A binder for this type II toxin-antitoxin system RelE/ParE family toxin faces a mixed chemical problem. The largely helical site places aromatic and aliphatic side chains among lysines and carboxylates, and covering nonpolar surface risks stripping water from the charges beside it.

Target sequence: MYELKFDKNAADFLNKLEKEDKERIWDKLQQCKLNPFHFLEHLEDIEGFKLRVGDYRVVVDVDRTNNILHILKIGHRKNIYEN

Starting minibinder of 69 residues: MSVKERLKILDKIEDEVAEKVAKKIKALIKKAGKKSKRIKKELEELLAEVTVMLIQIFNELRAEIRAQQ

A model of the two together, with the target as the first chain:
Amino acid sequence: MYELKFDKNAADFLNKLEKEDKERIWDKLQQCKLNPFHFLEHLEDIEGFKLRVGDYRVVVDVDRTNNILHILKIGHRKNIYEN
Amino acid sequence: MSVKERLKILDKIEDEVAEKVAKKIKALIKKAGKKSKRIKKELEELLAEVTVMLIQIFNELRAEIRAQQ
Repeated sequence: MYELKFDKNAADFLNKLEKEDKERIWDKLQQCKLNPFHFLEHLEDIEGFKLRVGDYRVVVDVDRTNNILHILKIGHRKNIYEN
Repeated sequence: MSVKERLKILDKIEDEVAEKVAKKIKALIKKAGKKSKRIKKELEELLAEVTVMLIQIFNELRAEIRAQQ
């Protein structure tokens, strides 16, 4: 089972969401810990993966050596590639 | 007290706890940034870890409250 490690900005974004959206994203991330490649889609232009949760996207880097999912960025699907 | 009322109280407590903890750690980050970039980075990682732990705790509490419906 993988562990989750959040980048500061991803944790901050998640913490600011409405409670329902925060909960949905959190629950999906718990599912990813058990079987990450079932849910993750490979990014085309950069290394890493994305997770879709409703209108949100989560950018994930997978460390298979240490079994860590690094949560690099969380954003709305329209804004995920902006800062 | 109803499930909806308990959830509202829990959401308020979550916001207050998260804000108070973040404020305290951010003050330490500001102070530590004057002394050491390494300590600053470690405190930023701690802030992220604590933030996530609080999200976990309050999501588990909400799930328990909803199970009483």

All structures and shifts in binding here come from computation, not experiment. Each round modifies the best design so far, and replacement positions always refer to the binder.

## Round 1: Positions 15 and 62

The replacements are D to M at position 15, which forms a salt bridge from helix 1 to target K19, and R to H at position 62, which grazes target K19 and E23 from helix 2. Predicted binding is weaker. No reliable pose emerges, and the lost carboxylate is only one possible cause.

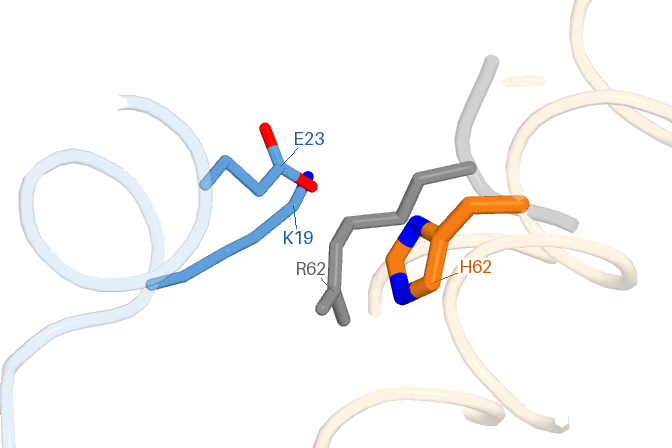
R to H at position 62 near target K19 and E23, with the old side chain gray, the new one orange and target residues blue. These views use one predicted model apiece and draw its polar contacts as dashes; some don't hold up in repeat predictions, and the text doesn't count them.

## Round 2: Positions 11 and 55

D to Q at position 11 alters a contact with target K19, while I to F at position 55 alters one with target L14, K22 and W26. Computed binding goes down, and the pose is uncertain. The ring may crowd its neighbours, though either replacement could be responsible.

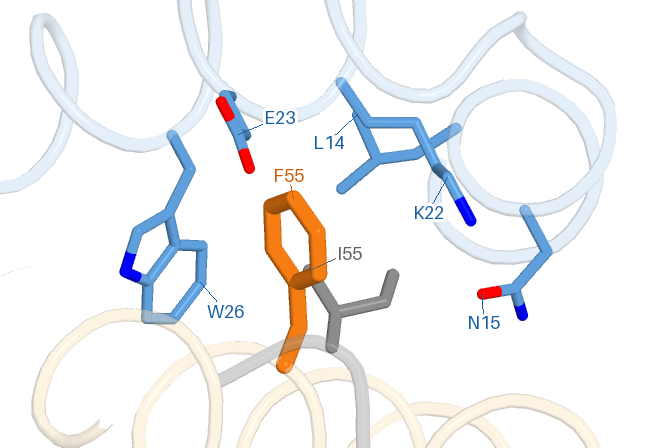
I to F at position 55, near target L14, K22 and W26.

## Round 3: Position 62

R to E at position 62 reverses a charge that brushes target K19 and E23. The predicted effect is negative. The new contacts are unresolved, but repulsion from E23 is plausible.

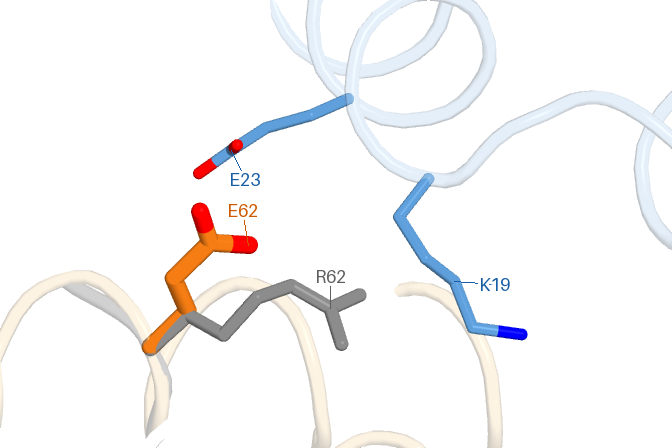
R to E at position 62, overlaid on the earlier pose beside target K19 and E23.

## Round 4: Positions 55 and 62

I to K at position 55, against target L14, K22 and W26, accompanies R to L at position 62, at the fringe of target K19 and E23. The pair comes out behind in the prediction, without a dependable pose. A lysine may be costly amid nonpolar surface and beside another positive charge.

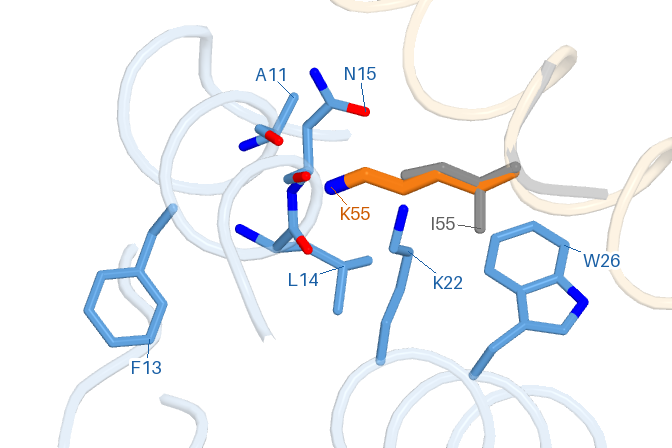
I to K at position 55, overlaid on the earlier pose beside target L14, K22 and W26.

## Round 5: Positions 14 and 51

E to K at position 14 replaces the salt-bridge partner of target K22, and T to S at position 51 trims a residue resting on target A11 and N15. The variant is predicted to bind more weakly. Its placement is unclear; charge repulsion or the missing methyl group could contribute.

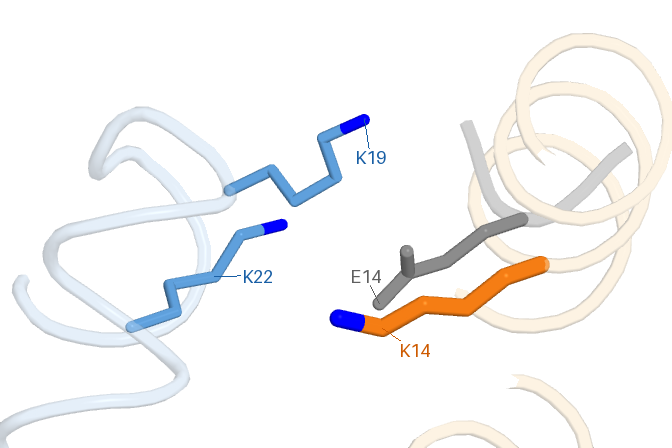
E to K at position 14, near target K19 and K22.

## Round 6: Position 15

D to Q at position 15 neutralizes an acid paired with target K19. Computed binding goes down. Although no trustworthy pose results, this lone replacement suggests that the salt bridge matters.

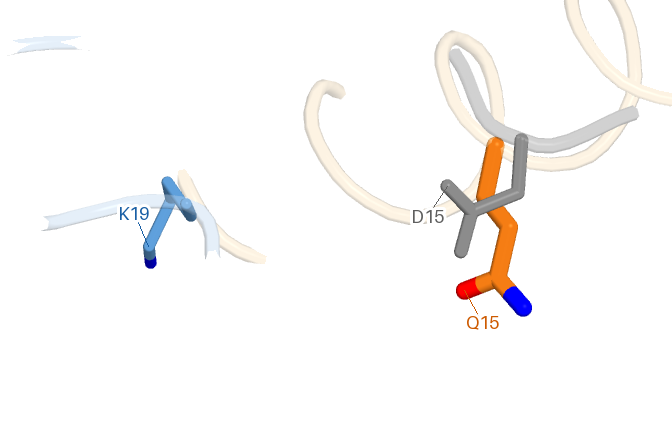
D to Q at position 15, near target K19.

## Round 7: Positions 55 and 59

This round combines I to S at position 55, which touches target L14, K22 and W26, with N to M at position 59, which touches target E23 and W26. Predicted binding is weaker and the pose doubtful. Serine may cover too little nonpolar surface, but methionine's effect cannot be separated.

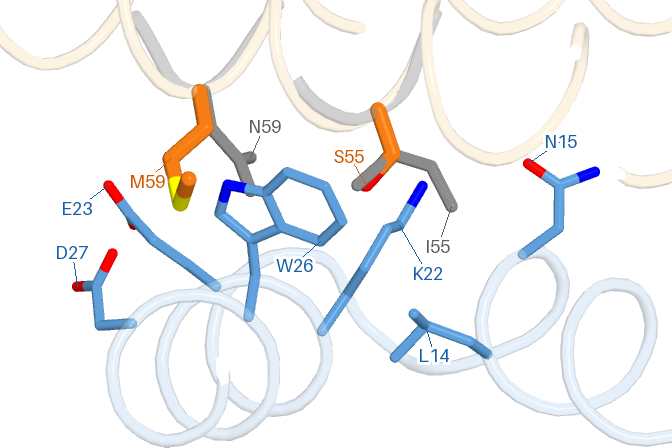
I to S at position 55 and N to M at position 59, overlaid on the earlier pose beside target L14, E23 and W26.

## Round 8: Positions 11 and 22

D to N at position 11, against target K19, comes with A to S at position 22, which has no lasting target contact. The predicted effect is positive, and both are carried forward. Binder N11 still touches K19 and binder S22 gains no partner, so the contacts leave the improvement unexplained.

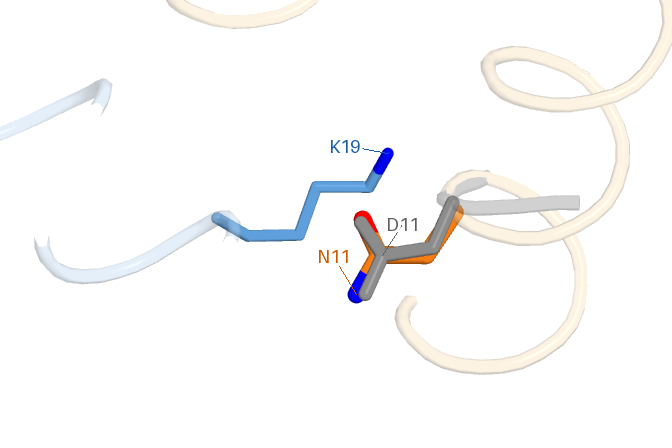
D to N at position 11, near target K19.

## Round 9: Positions 15 and 56

D to S at position 15 changes a salt-bridge partner of target K19, and Q to K at position 56 changes a residue lying on target W26. Computed binding goes down sharply, with no credible pose. Removing an acid and adding a base may both suit this lysine-rich site poorly.

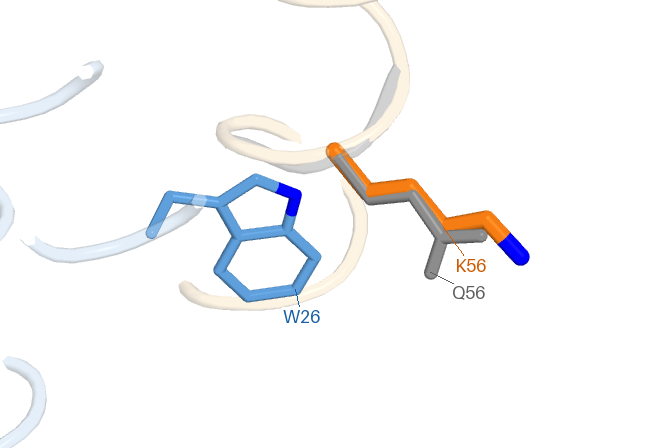
Q to K at position 56, near target W26.

## Round 10: Position 59

N to I at position 59 exchanges the amide against target E23 and W26 for a branched hydrocarbon. Predicted binding is much stronger, and the replacement is kept. Binder I59 touches the same residues, while binder I55 loses its contact with W26. Isoleucine probably covers the indole ring and the glutamate's methylene groups without the cost of dehydrating an amide.

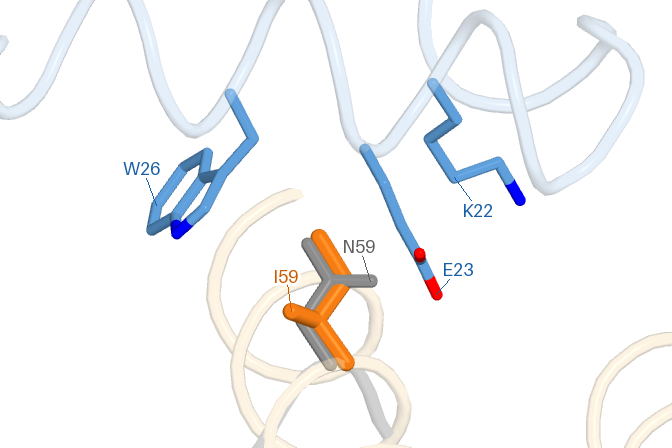
N to I at position 59, near target K22, E23 and W26.

## Round 11: Positions 48 and 59

A to K at position 48, which skims target F6, D7, K8 and A11, joins I to R at position 59, against target E23 and W26. The variant comes out far behind in the prediction. Its pose is unreliable, but arginine may forfeit the nonpolar fit, and lysine may crowd or repel target K8.

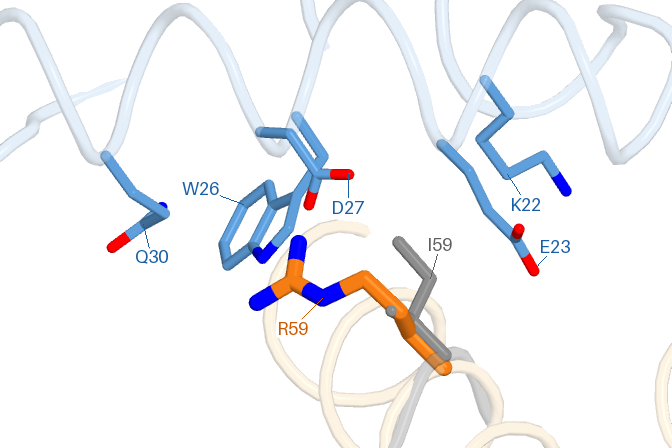
I to R at position 59, overlaid on the earlier pose beside target K22, E23 and W26.

## Round 12: Positions 47 and 63

L to S at position 47 and A to K at position 63 change two helix 2 residues without consistent target contacts. The design is predicted to bind more tightly, and both are retained. Binder S47 hydrogen-bonds to target K8, while binder K63 lies along target E23 and forms a salt bridge with target D27. Binder I29 and I59 gain contacts with target K8 and K22 respectively, and binder R62 loses a salt bridge to E23. Either new polar interaction could explain the gain.

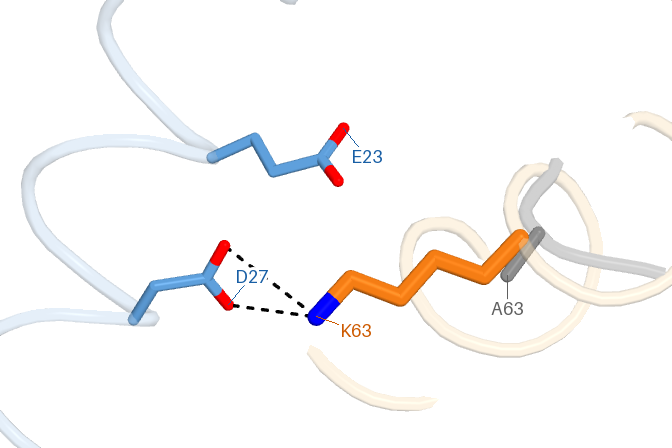
A to K at position 63, near target E23 and D27.

## Round 13: Positions 14 and 55

E to W at position 14 replaces the acid bridging target K19 and K22, and I to S at position 55 shortens a residue against target L14, N15 and K22. The predicted effect is strongly negative. Tryptophan touches both lysines without pairing their charges, and serine touches only target W26. These losses, with others at target K8, apparently outweigh new salt bridges from binder R62 to target E20 and E23.

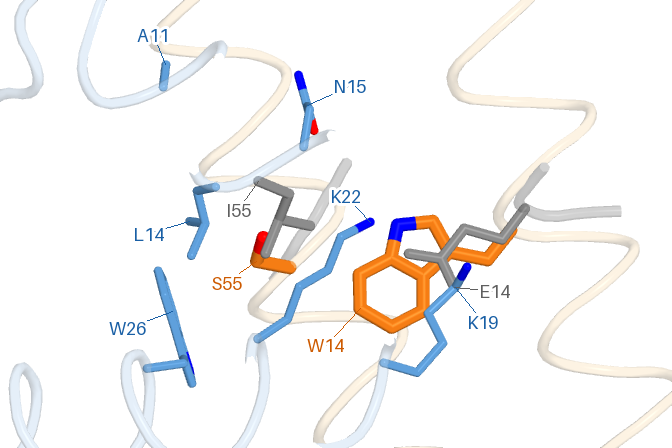
E to W at position 14 and I to S at position 55, near target L14, K19, K22 and W26.

## Round 14: Position 18

A to S at position 18 adds a hydroxyl where alanine just reaches target N15. Predicted binding is essentially unchanged, so alanine stays. Serine hydrogen-bonds to N15, perhaps merely replacing bonds to water.

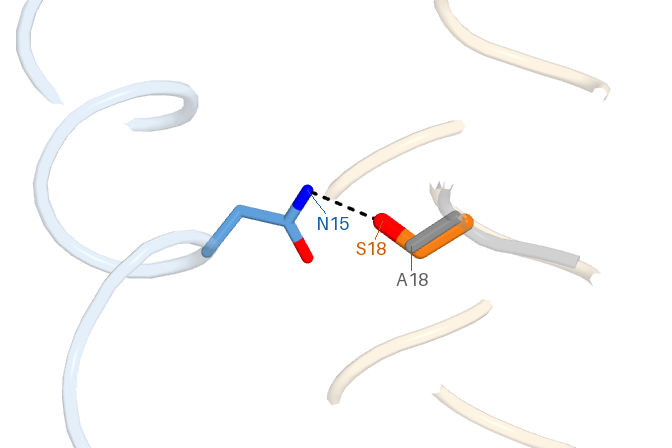
A to S at position 18, near target N15.

## Round 15: Position 55

I to Y at position 55 puts a phenol where isoleucine meets target L14, N15 and K22. Predicted binding is much weaker. Tyrosine keeps those contacts, reaches target W26 and hydrogen-bonds to the backbone of target A11 and N15. However, binder S47 loses its hydrogen bond to target K8, and binder I59 leaves K22, suggesting that the ring disturbs the surrounding fit.

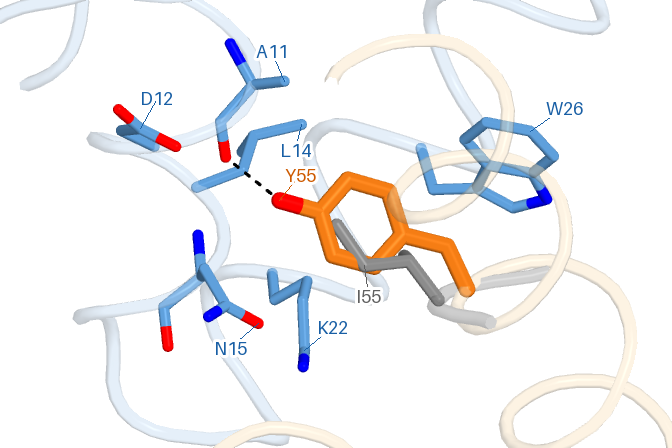
I to Y at position 55, near target A11, L14, N15, K22 and W26.

## Round 16: Positions 18 and 47

A to S at position 18, beside target N15, now accompanies S to L at position 47, which hydrogen-bonds to target K8. Computed binding stays about level, and neither is adopted. Binder S18 again bonds to N15; K8 loses its contacts with binder positions 29 and 47 but gains a salt bridge to binder E44. Since S18 alone is neutral, binder S47 appears dispensable, pointing to K63 as the likelier contributor in round 12.

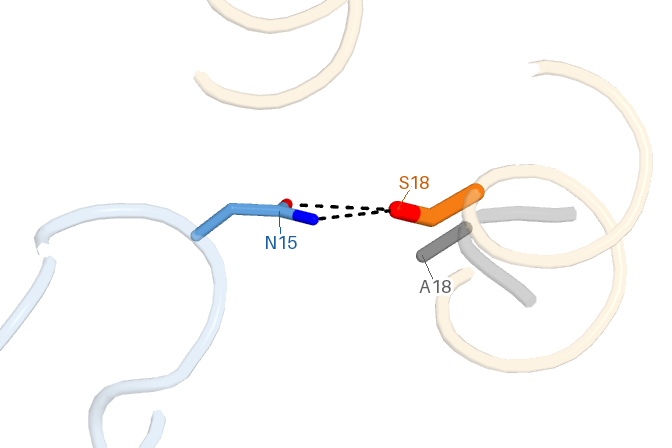
A to S at position 18, beside target N15.

## Round 17: Positions 11 and 48

N to Q at position 11 lengthens a residue touching target K19, and A to G at position 48 removes a methyl touching target K8. The pair comes out behind in the prediction. Both contacts become marginal, and binder E14 and D15 lose their salt bridges to K19. That disruption, or glycine's low helix propensity, may be responsible.

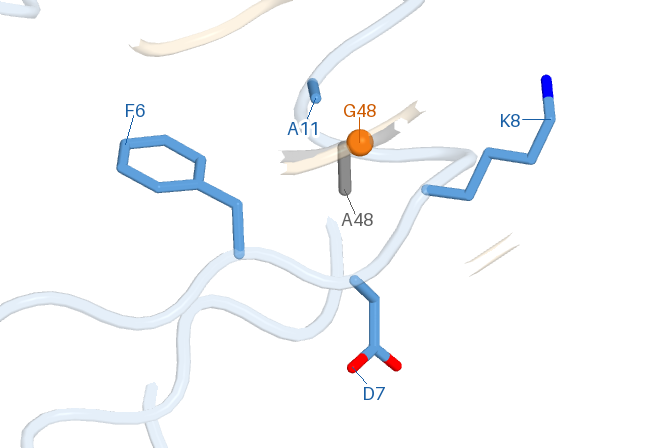
A to G at position 48, near target F6, D7, K8 and A11.

## Round 18: Position 13

I to M at position 13 changes a residue without persistent target contact. The predicted effect is roughly neutral, and isoleucine remains. Methionine also finds no partner, which probably explains the result.

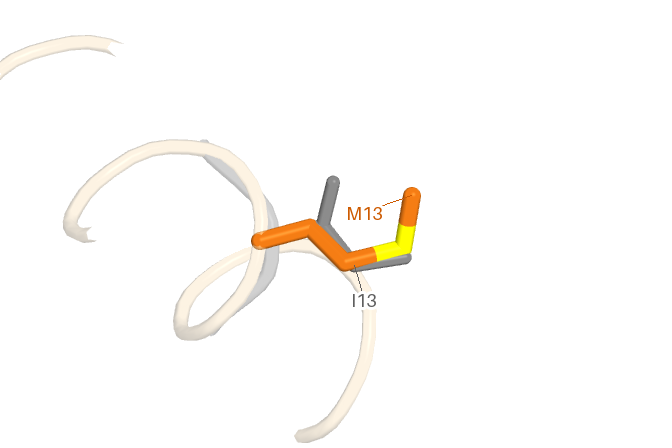
I to M at position 13, with no target residue close enough to draw.

## What the predictions favor

The best design overall comes from round 12, carries N11, S22, S47, I59 and K63, and is predicted to bind far more tightly than the start, with a confidently modelled interface.

Final sequence: MSVKERLKILNKIEDEVAEKVSKKIKALIKKAGKKSKRIKKELEELSAEVTVMLIQIFIELRKEIRAQQ

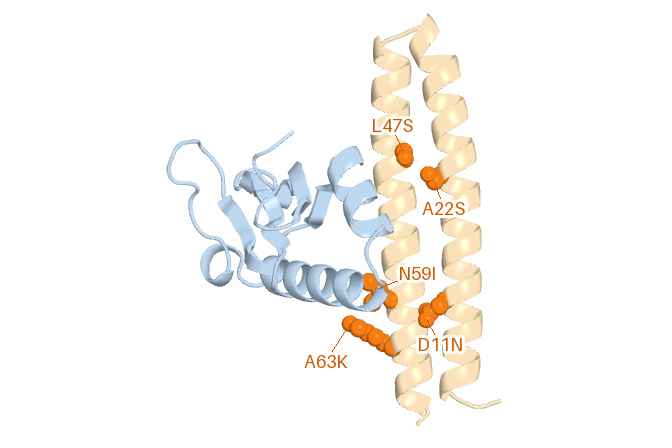
The final complex, with the target pale blue, the binder pale orange and side chains differing from the start as orange spheres.

The predictions favor a branched aliphatic centre on binder helix 2: I55 against target L14, N15 and K22, and I59 against target K22, E23 and W26. Binder T51, V52 and Q56 extend this surface, though none is tested alone. Complementary charges surround it, with acids at binder positions 14 and 15 facing the target's K19 and K22 patch, and bases at 63 and 66 facing its E23 and D27 patch.

The predictions argue against tyrosine at position 55, loss of the acid at 15 and an acid at 62. Paired replacements also cast doubt on other aromatic, small or charged residues at 55, arginine at 59, and departures from binder E14 or A48. An extra hydrogen bond does not by itself ensure stronger predicted binding, so preserving the central fit and its surrounding charge pairs comes first.